Side-chain replacements in a nanobody against a Micromonospora anti-sigma factor antagonist

The nanobody covered a mostly helical surface of an anti-sigma factor antagonist from Micromonospora, where a tryptophan and two serines lay among several arginines, bordered by a strand and a loop. All structures and binding outcomes described here were computed, and none was measured.

Target sequence: MSVVGARFVVMGQREDRFHVEISVDDHVVDVRATGEVDIATVAAFRSALWSAPARPVLRLDLSGVRVLSAAGVRALVAAHLRIRARGGELVLLRPDPVVVRVLRATGLHRVIPIVDPCADRELVAC

Starting nanobody, numbered sequentially rather than by an antibody scheme: QVQLQESGGGLVQAGGSLRLSCAASGSISGIVATDWDRQAPGKQRELVATISNLGIIDYADSVKGRFTISRDNAKNTVYLQMNSLKPEDTAVYYCNAEKLIGDDGEETYWGQGTQVTVSS

Co-folded model of the target and the binder:
Amino acid sequence: MSVVGARFVVMGQREDRFHVEISVDDHVVDVRATGEVDIATVAAFRSALWSAPARPVLRLDLSGVRVLSAAGVRALVAAHLRIRARGGELVLLRPDPVVVRVLRATGLHRVIPIVDPCADRELVAC
Amino acid sequence: QVQLQESGGGLVQAGGSLRLSCAASGSISGIVATDWDRQAPGKQRELVATISNLGIIDYADSVKGRFTISRDNAKNTVYLQMNSLKPEDTAVYYCNAEKLIGDDGEETYWGQGTQVTVSS
């Protein structure tokens, strides 16, 4: 059971600016980012993404990300390319409308799958 | 610039153990992951084990339960403890480190390799 169990790792970054939680399973790495991704925090963001072992899917939950700067966009591009080179796929989950606007303006929405399980507005707990 | 020096390889009987070391020096700030890879004659290089700066560890299926990767941050050294060695573990073992450069760049550094030979 614990041979291929999920693992949570909290970055040493301070939570009032930016933090991440990472869970590793046999088939999926889940990364949940919270806070602001800008020039001051992008190193922690990239460190978290680069710390993920190779899995068929890395799901990056952006629901807690309030700001995604140009540095953050470049980090996503680099992560996407690295993950694909290792045989995996990066998927973005639940980006805030502000972040969606950034992803659309940069064209990244056409390159990296974006999933919003609450897009149908059928659930209250979104 | 990062320099990686592997050591600890050698000749060992099947069932034996070895511990490999990968010592990093130079401008090592920004290293986010260190891997052990191996390459046997006539075969493609394969990932054996990885350890990230966050302590996230992963292994190839072929070595799970027999090999253990660890890190000593005070010595800037990553170790690979190899137990229950088999002849098919015979290879040149390389460490490599991935370093983040600035806010959008990255570089990968490789050691020269250390030979591990497991006799039956």

All three of the nanobody's binding loops, the CDRs, took part. In CDR1, Val32 rested against target Ser47 and Trp50. CDR2 ran past target Ser51 and Ile22 to the loop bearing Pro53 and Arg55. CDR3 laid Leu100 against target Arg46 and Trp50, and its acidic residues paired with target Arg74 and Arg82.

The first step, D103A in CDR3, was predicted to stabilize the complex and was kept. The aspartate had formed a salt bridge with target Arg74. Alanine instead nestled against target Val42, Ala71 and Arg74, while its backbone hydrogen-bonded to Arg46 and to the backbone of Ala75. This close fit against the helices apparently outweighed both the salt bridge and the packing that binder Glu106 lost with target Trp50.

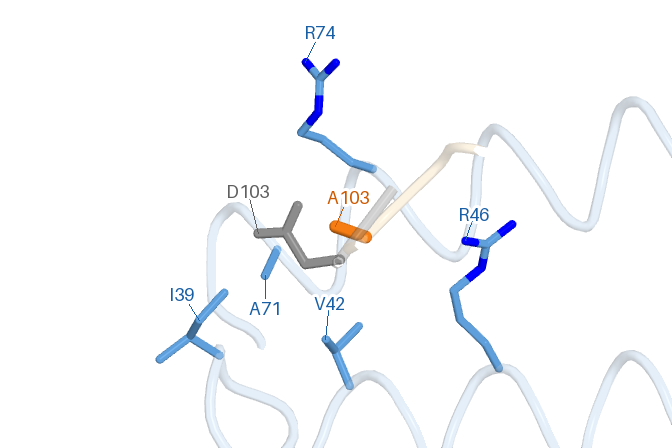
D103A is shown with the old side chain gray, the new one orange, and target residues including Val42, Arg46, Ala71 and Arg74 blue. Only one of the repeated predictions is pictured each time, with dashes for its possible hydrogen bonds; some don't hold up in repeat predictions, and the text doesn't count them.

Next, L54F in CDR2 together with A103W gave a large predicted loss. Phenylalanine kept the leucine's contacts and added target Ser47. Tryptophan lay against target Ile39 and Arg74 but gave up the alanine's backbone hydrogen bonds. Its ring was probably too bulky for that niche, although the two replacements were not separated.

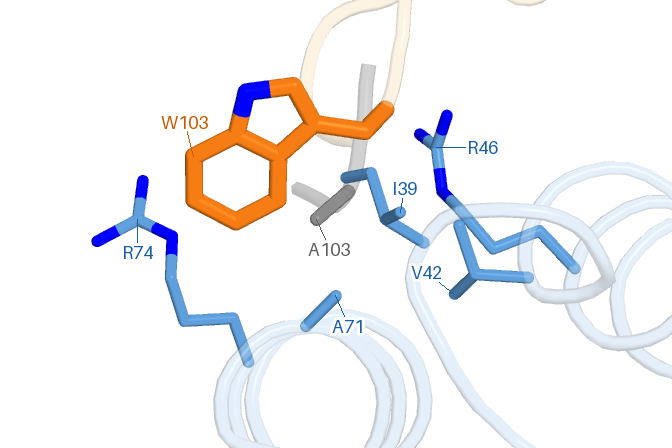
A103W is shown with target Ile39, Val42, Arg46, Ala71 and Arg74.

The pair G55A in CDR2 and G102A in CDR3 ranked far lower. Both positions kept their contacts, but binder Ala103 lost target Ala71 and Ala75, and binder Ser52 lost its hydrogen bond to target Ser51. Glycine permits backbone angles that other residues resist, so even a methyl group may have distorted a loop.

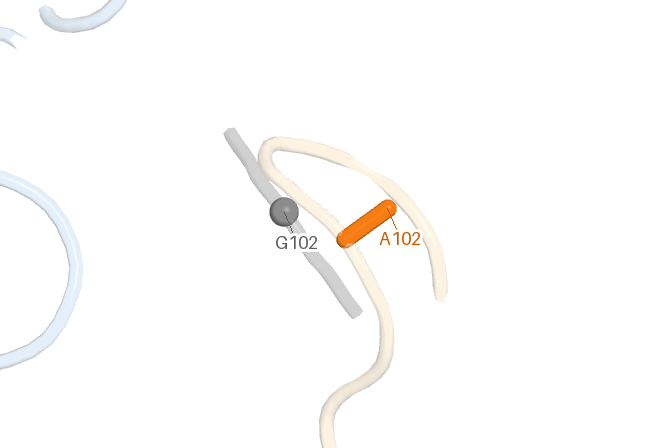
G102A is shown with no target residue near enough to draw.

Combining N53R in CDR2 with A103G was expected to hurt greatly. The nanobody adopted a different pose, in which Arg53 bonded to the backbone of target Ala105, whereas the asparagine had bonded to Ser47 and Ser51. Binder Gly103 found no lasting partner. Either the long cation or the missing methyl group could have dislodged the binder.

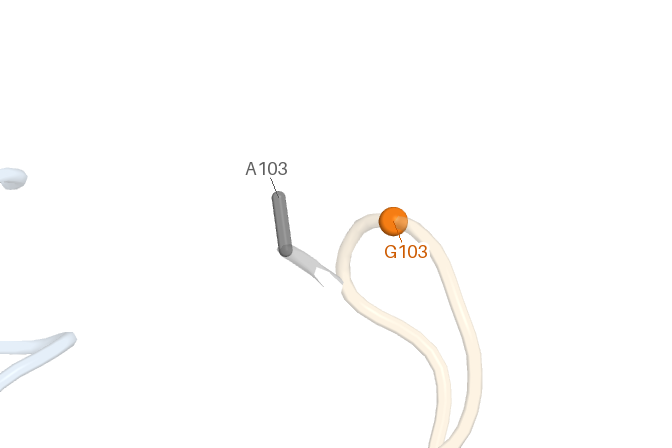
A103G is shown with the old binder laid onto the new pose and no target residue close enough to draw.

N53D and G55N, both in CDR2, brought a predicted gain and joined Ala103 in the best design so far. Asp53 kept the hydrogen bond to target Ser47 but not the one to Ser51, and Asn55 lost the glycine's faint contact with target Phe8. These contacts did not explain the gain, though added negative charge may have suited the arginine-rich surface.

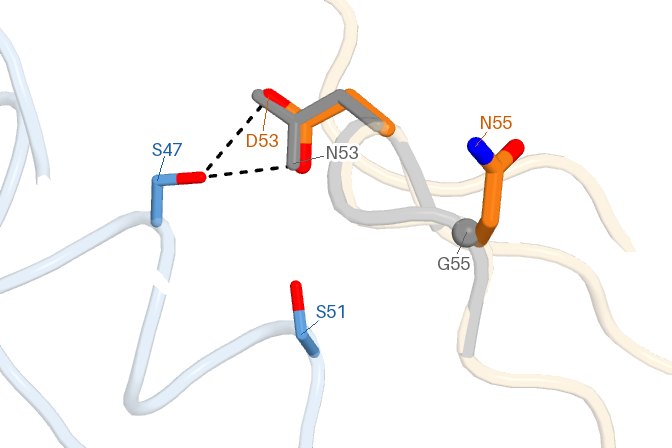
N53D and G55N are shown with target Ser47 and Ser51.

D58E in CDR2 with D104S in CDR3 was predicted to destabilize the complex severely, and the variant could not be placed reliably. Binder Asp58 had formed a salt bridge with target Arg55, and binder Asp104 another with target Arg74. Lengthening one acid and removing the other plausibly disturbed these pairings.

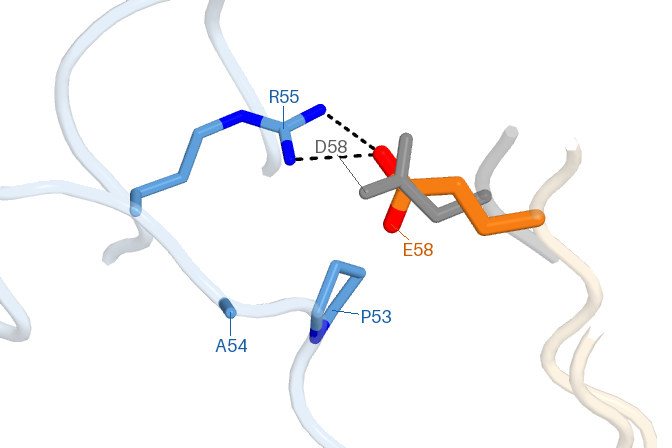
D58E is shown beside target Pro53, Ala54 and Arg55.

A large predicted loss followed L54A with L100D, again without a trustworthy pose. Binder Leu54 had touched target Ala48 and Ser51, while binder Leu100 had covered target Arg46 and Trp50. Both replacements removed nonpolar surface, and burying a carboxylate beside a tryptophan ring was probably costly.

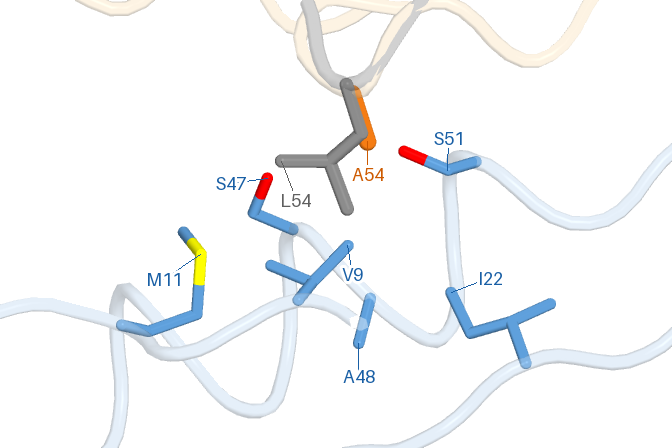
L54A is laid onto the earlier pose, near target Ile22, Ser47, Ala48 and Ser51.

The reversion D53N, made with G105W in CDR3, ranked far lower. Asn53 regained its bond to target Ser51, but Trp105 only grazed target Arg46, to which the glycine backbone had hydrogen-bonded. Binder Ala103 also lost target Ala71 and Ala75, suggesting that the large ring displaced the loop, though the reversion may have contributed.

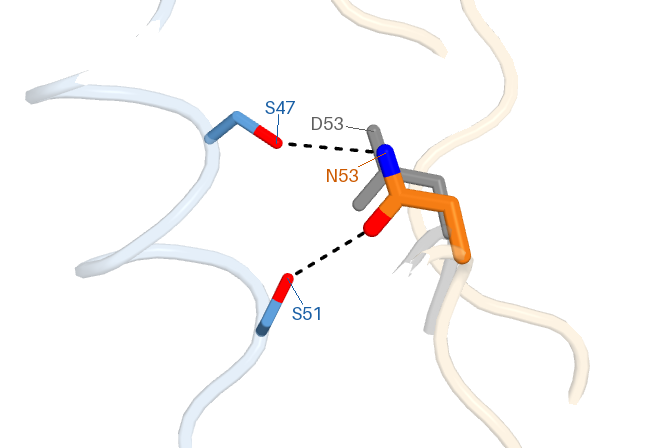
D53N is shown with target Ser47 and Ser51.

Within CDR3, G102V and D104Y were expected to hurt badly. The glycine backbone had bonded to target Arg46 and the aspartate had paired with target Arg74. No dependable pose emerged to show new contacts, but a branched residue in a tight loop and a lost charge were both plausible causes.

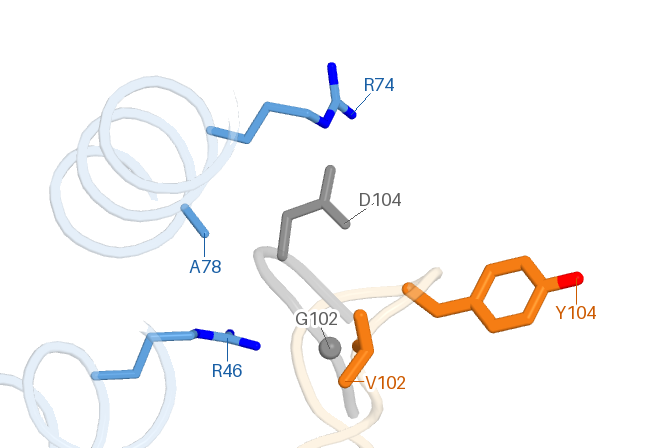
D104Y and G102V are laid onto the earlier pose beside target Arg46, Arg74 and Ala78.

Another CDR3 step, A103L with E106Y, ranked lower. Leu103 retained the backbone bond to target Arg46 but lost Ala71, Arg74 and Ala75, consistent with a niche sized for alanine. Tyr106 lay against target Trp50 and Arg82, replacing the glutamate's salt bridge to Arg46 and hydrogen bond to Trp50.

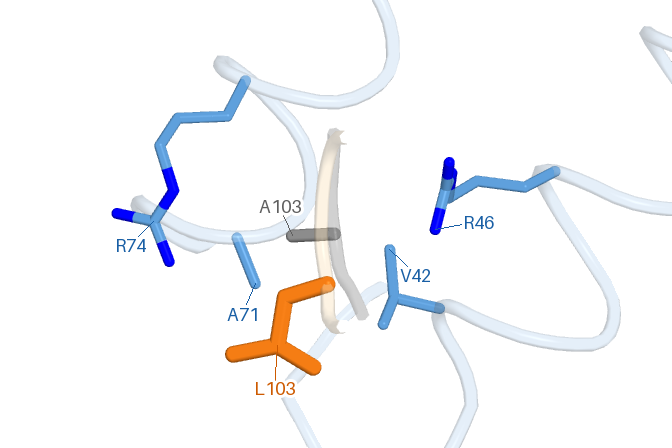
A103L is shown among target Val42, Arg46, Ala71 and Arg74.

A33T in CDR1 with D53E was expected to help, and both were carried forward. Threonine brushed target Trp50 and Arg82, where alanine had made no consistent contact, and Glu53 preserved the charge and the bond to target Ser47. Binder Glu98, however, lost its contacts with target Trp50, so the source of the gain was unclear.

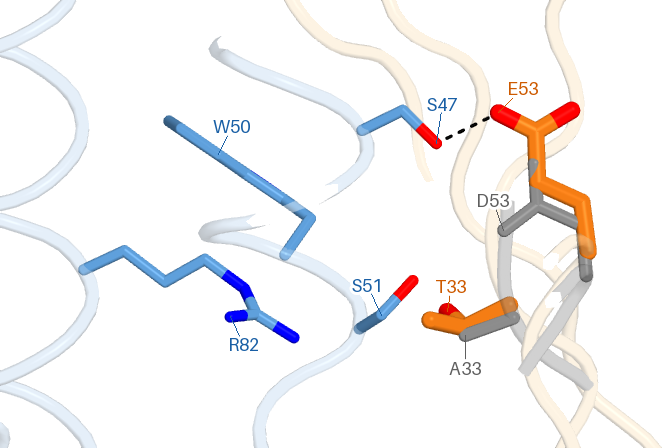
D53E and A33T are shown with target Ser47, Trp50, Ser51 and Arg82.

I56H in CDR2 and E98D in CDR3 produced a large predicted loss. Histidine kept target Ile22 and added Pro53, which binder Asp58 no longer touched. The shorter Asp98 paired with target Arg86 instead of Arg82, and binder Ser52 lost its bond to target Ser51. Either the acid's reduced reach or a polar ring at a nonpolar contact may have been responsible.

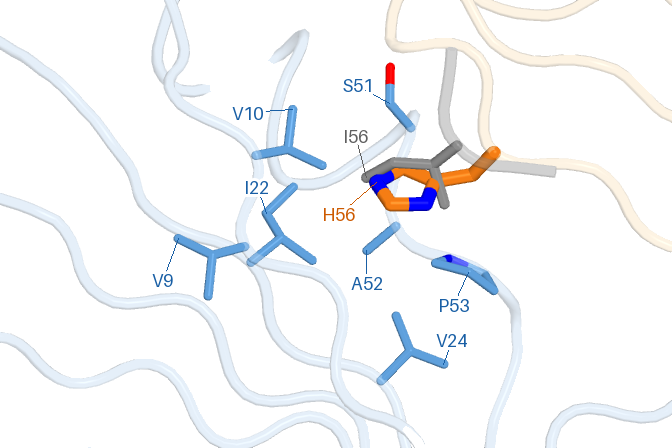
I56H is shown near target Ile22, Val24, Ser51 and Pro53.

The single replacement T33P was predicted to destabilize the complex. Proline skimmed target Trp50 and Arg82 as threonine had, and binder Glu98 regained its bond to that tryptophan. The contacts offered no explanation, but proline's rigid ring and missing amide hydrogen may have strained the backbone.

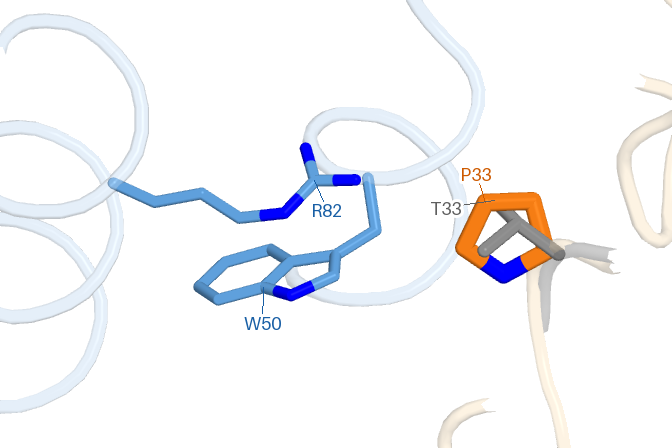
T33P is shown beside target Trp50 and Arg82.

G102W with G105D ranked lower than the best design so far. Both backbones still bonded to target Arg46, but binder Glu106 lost its hydrogen bond to target Trp50 while binder Glu98 gained packing there. Side chains at these glycine positions perhaps nudged the loop out of its preferred shape.

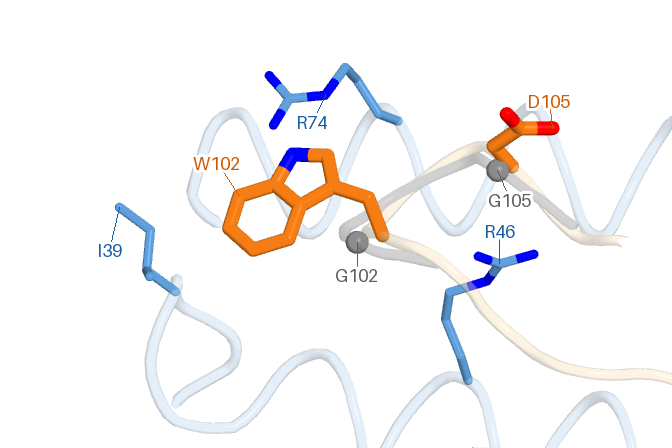
G102W and G105D are shown with target Ile39, Arg46 and Arg74.

I57T in CDR2 with E106D left the ranking essentially unchanged and was not kept. Position 57 made no regular target contact in either form. Asp106 lost the glutamate's hydrogen bond to target Trp50, but binder Glu98 took up one of its own, which may have compensated.

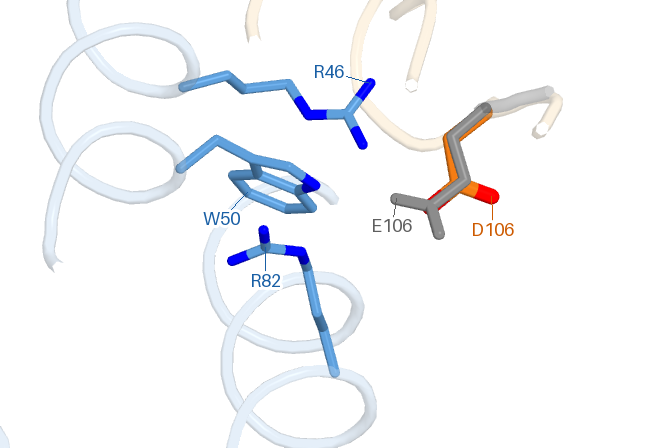
E106D is shown with target Arg46, Trp50 and Arg82.

T33S and L54F together were expected to hurt. Serine lost the threonine's light contacts with target Trp50 and Arg82, and phenylalanine leaned on target Ser47 where leucine had met Ser51. Either change could have loosened the fit along this helix.

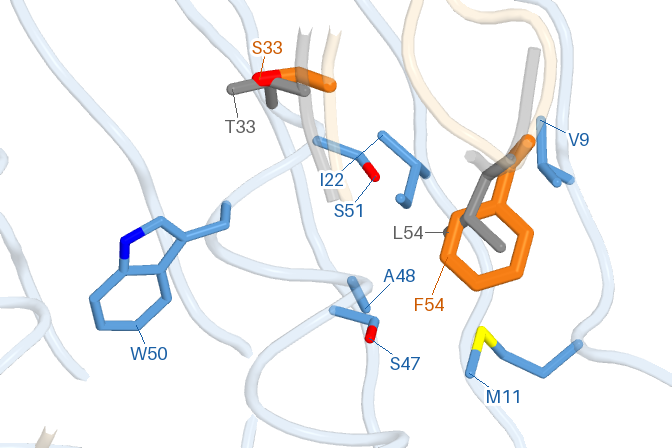
L54F and T33S are shown near target Ile22, Ser47, Trp50 and Ser51.

L100R alone was predicted to destabilize the complex greatly. Arginine remained against target Arg46 but lost Trp50. Binder Val32 also lost target Ser47, and binder Ala103 lost target Ala71 and Ala75. Placing a cation beside another, at the expense of nonpolar packing, probably unsettled the surrounding interface.

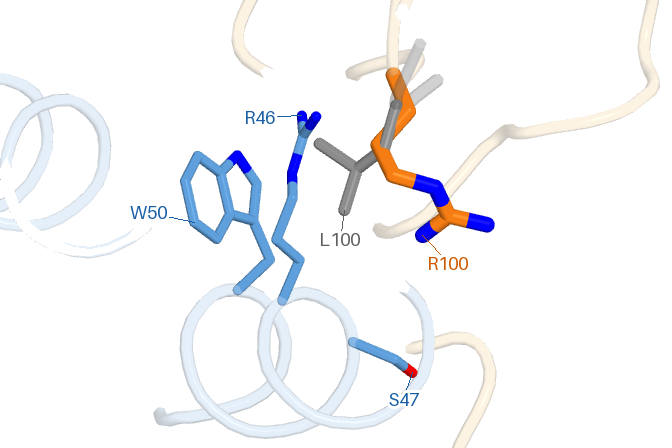
L100R is shown with target Arg46, Ser47 and Trp50.

The best design overall carried A33T, N53E, G55N and D103A. It ranked far higher than the starting nanobody, and its interface was predicted with confidence.

Final sequence: QVQLQESGGGLVQAGGSLRLSCAASGSISGIVTTDWDRQAPGKQRELVATISELNIIDYADSVKGRFTISRDNAKNTVYLQMNSLKPEDTAVYYCNAEKLIGADGEETYWGQGTQVTVSS

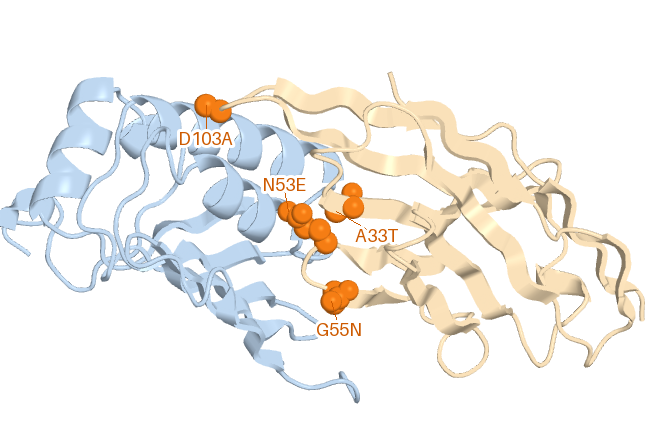
The final complex is shown with the target pale blue, the binder pale orange, and side chains that differ from the start as orange spheres.

The predictions favored a binder with leucine at 100, against target Arg46 and Trp50, and alanine at 103, small enough to sit by target Ala71 and Arg74 while its backbone bonded to Ala75. Glycines at binder positions 102 and 105 completed a set of backbone hydrogen bonds to target Arg46. Around this center, the favored design paired its Asp58, Glu98 and Asp104 with target Arg55, Arg82 and Arg74, respectively. It also offered an acid at 53 to target Ser47, Ser52 to target Ser51, and nonpolar packing from Val32, Leu54 and Ile56.

The clearest things to avoid were arginine at binder position 100 and proline at 33. Paired replacements argued less directly against an acid at 100, anything larger or smaller than alanine at 103, side chains at 102 and 105, and changes in the length or charge of the salt-bridging acids.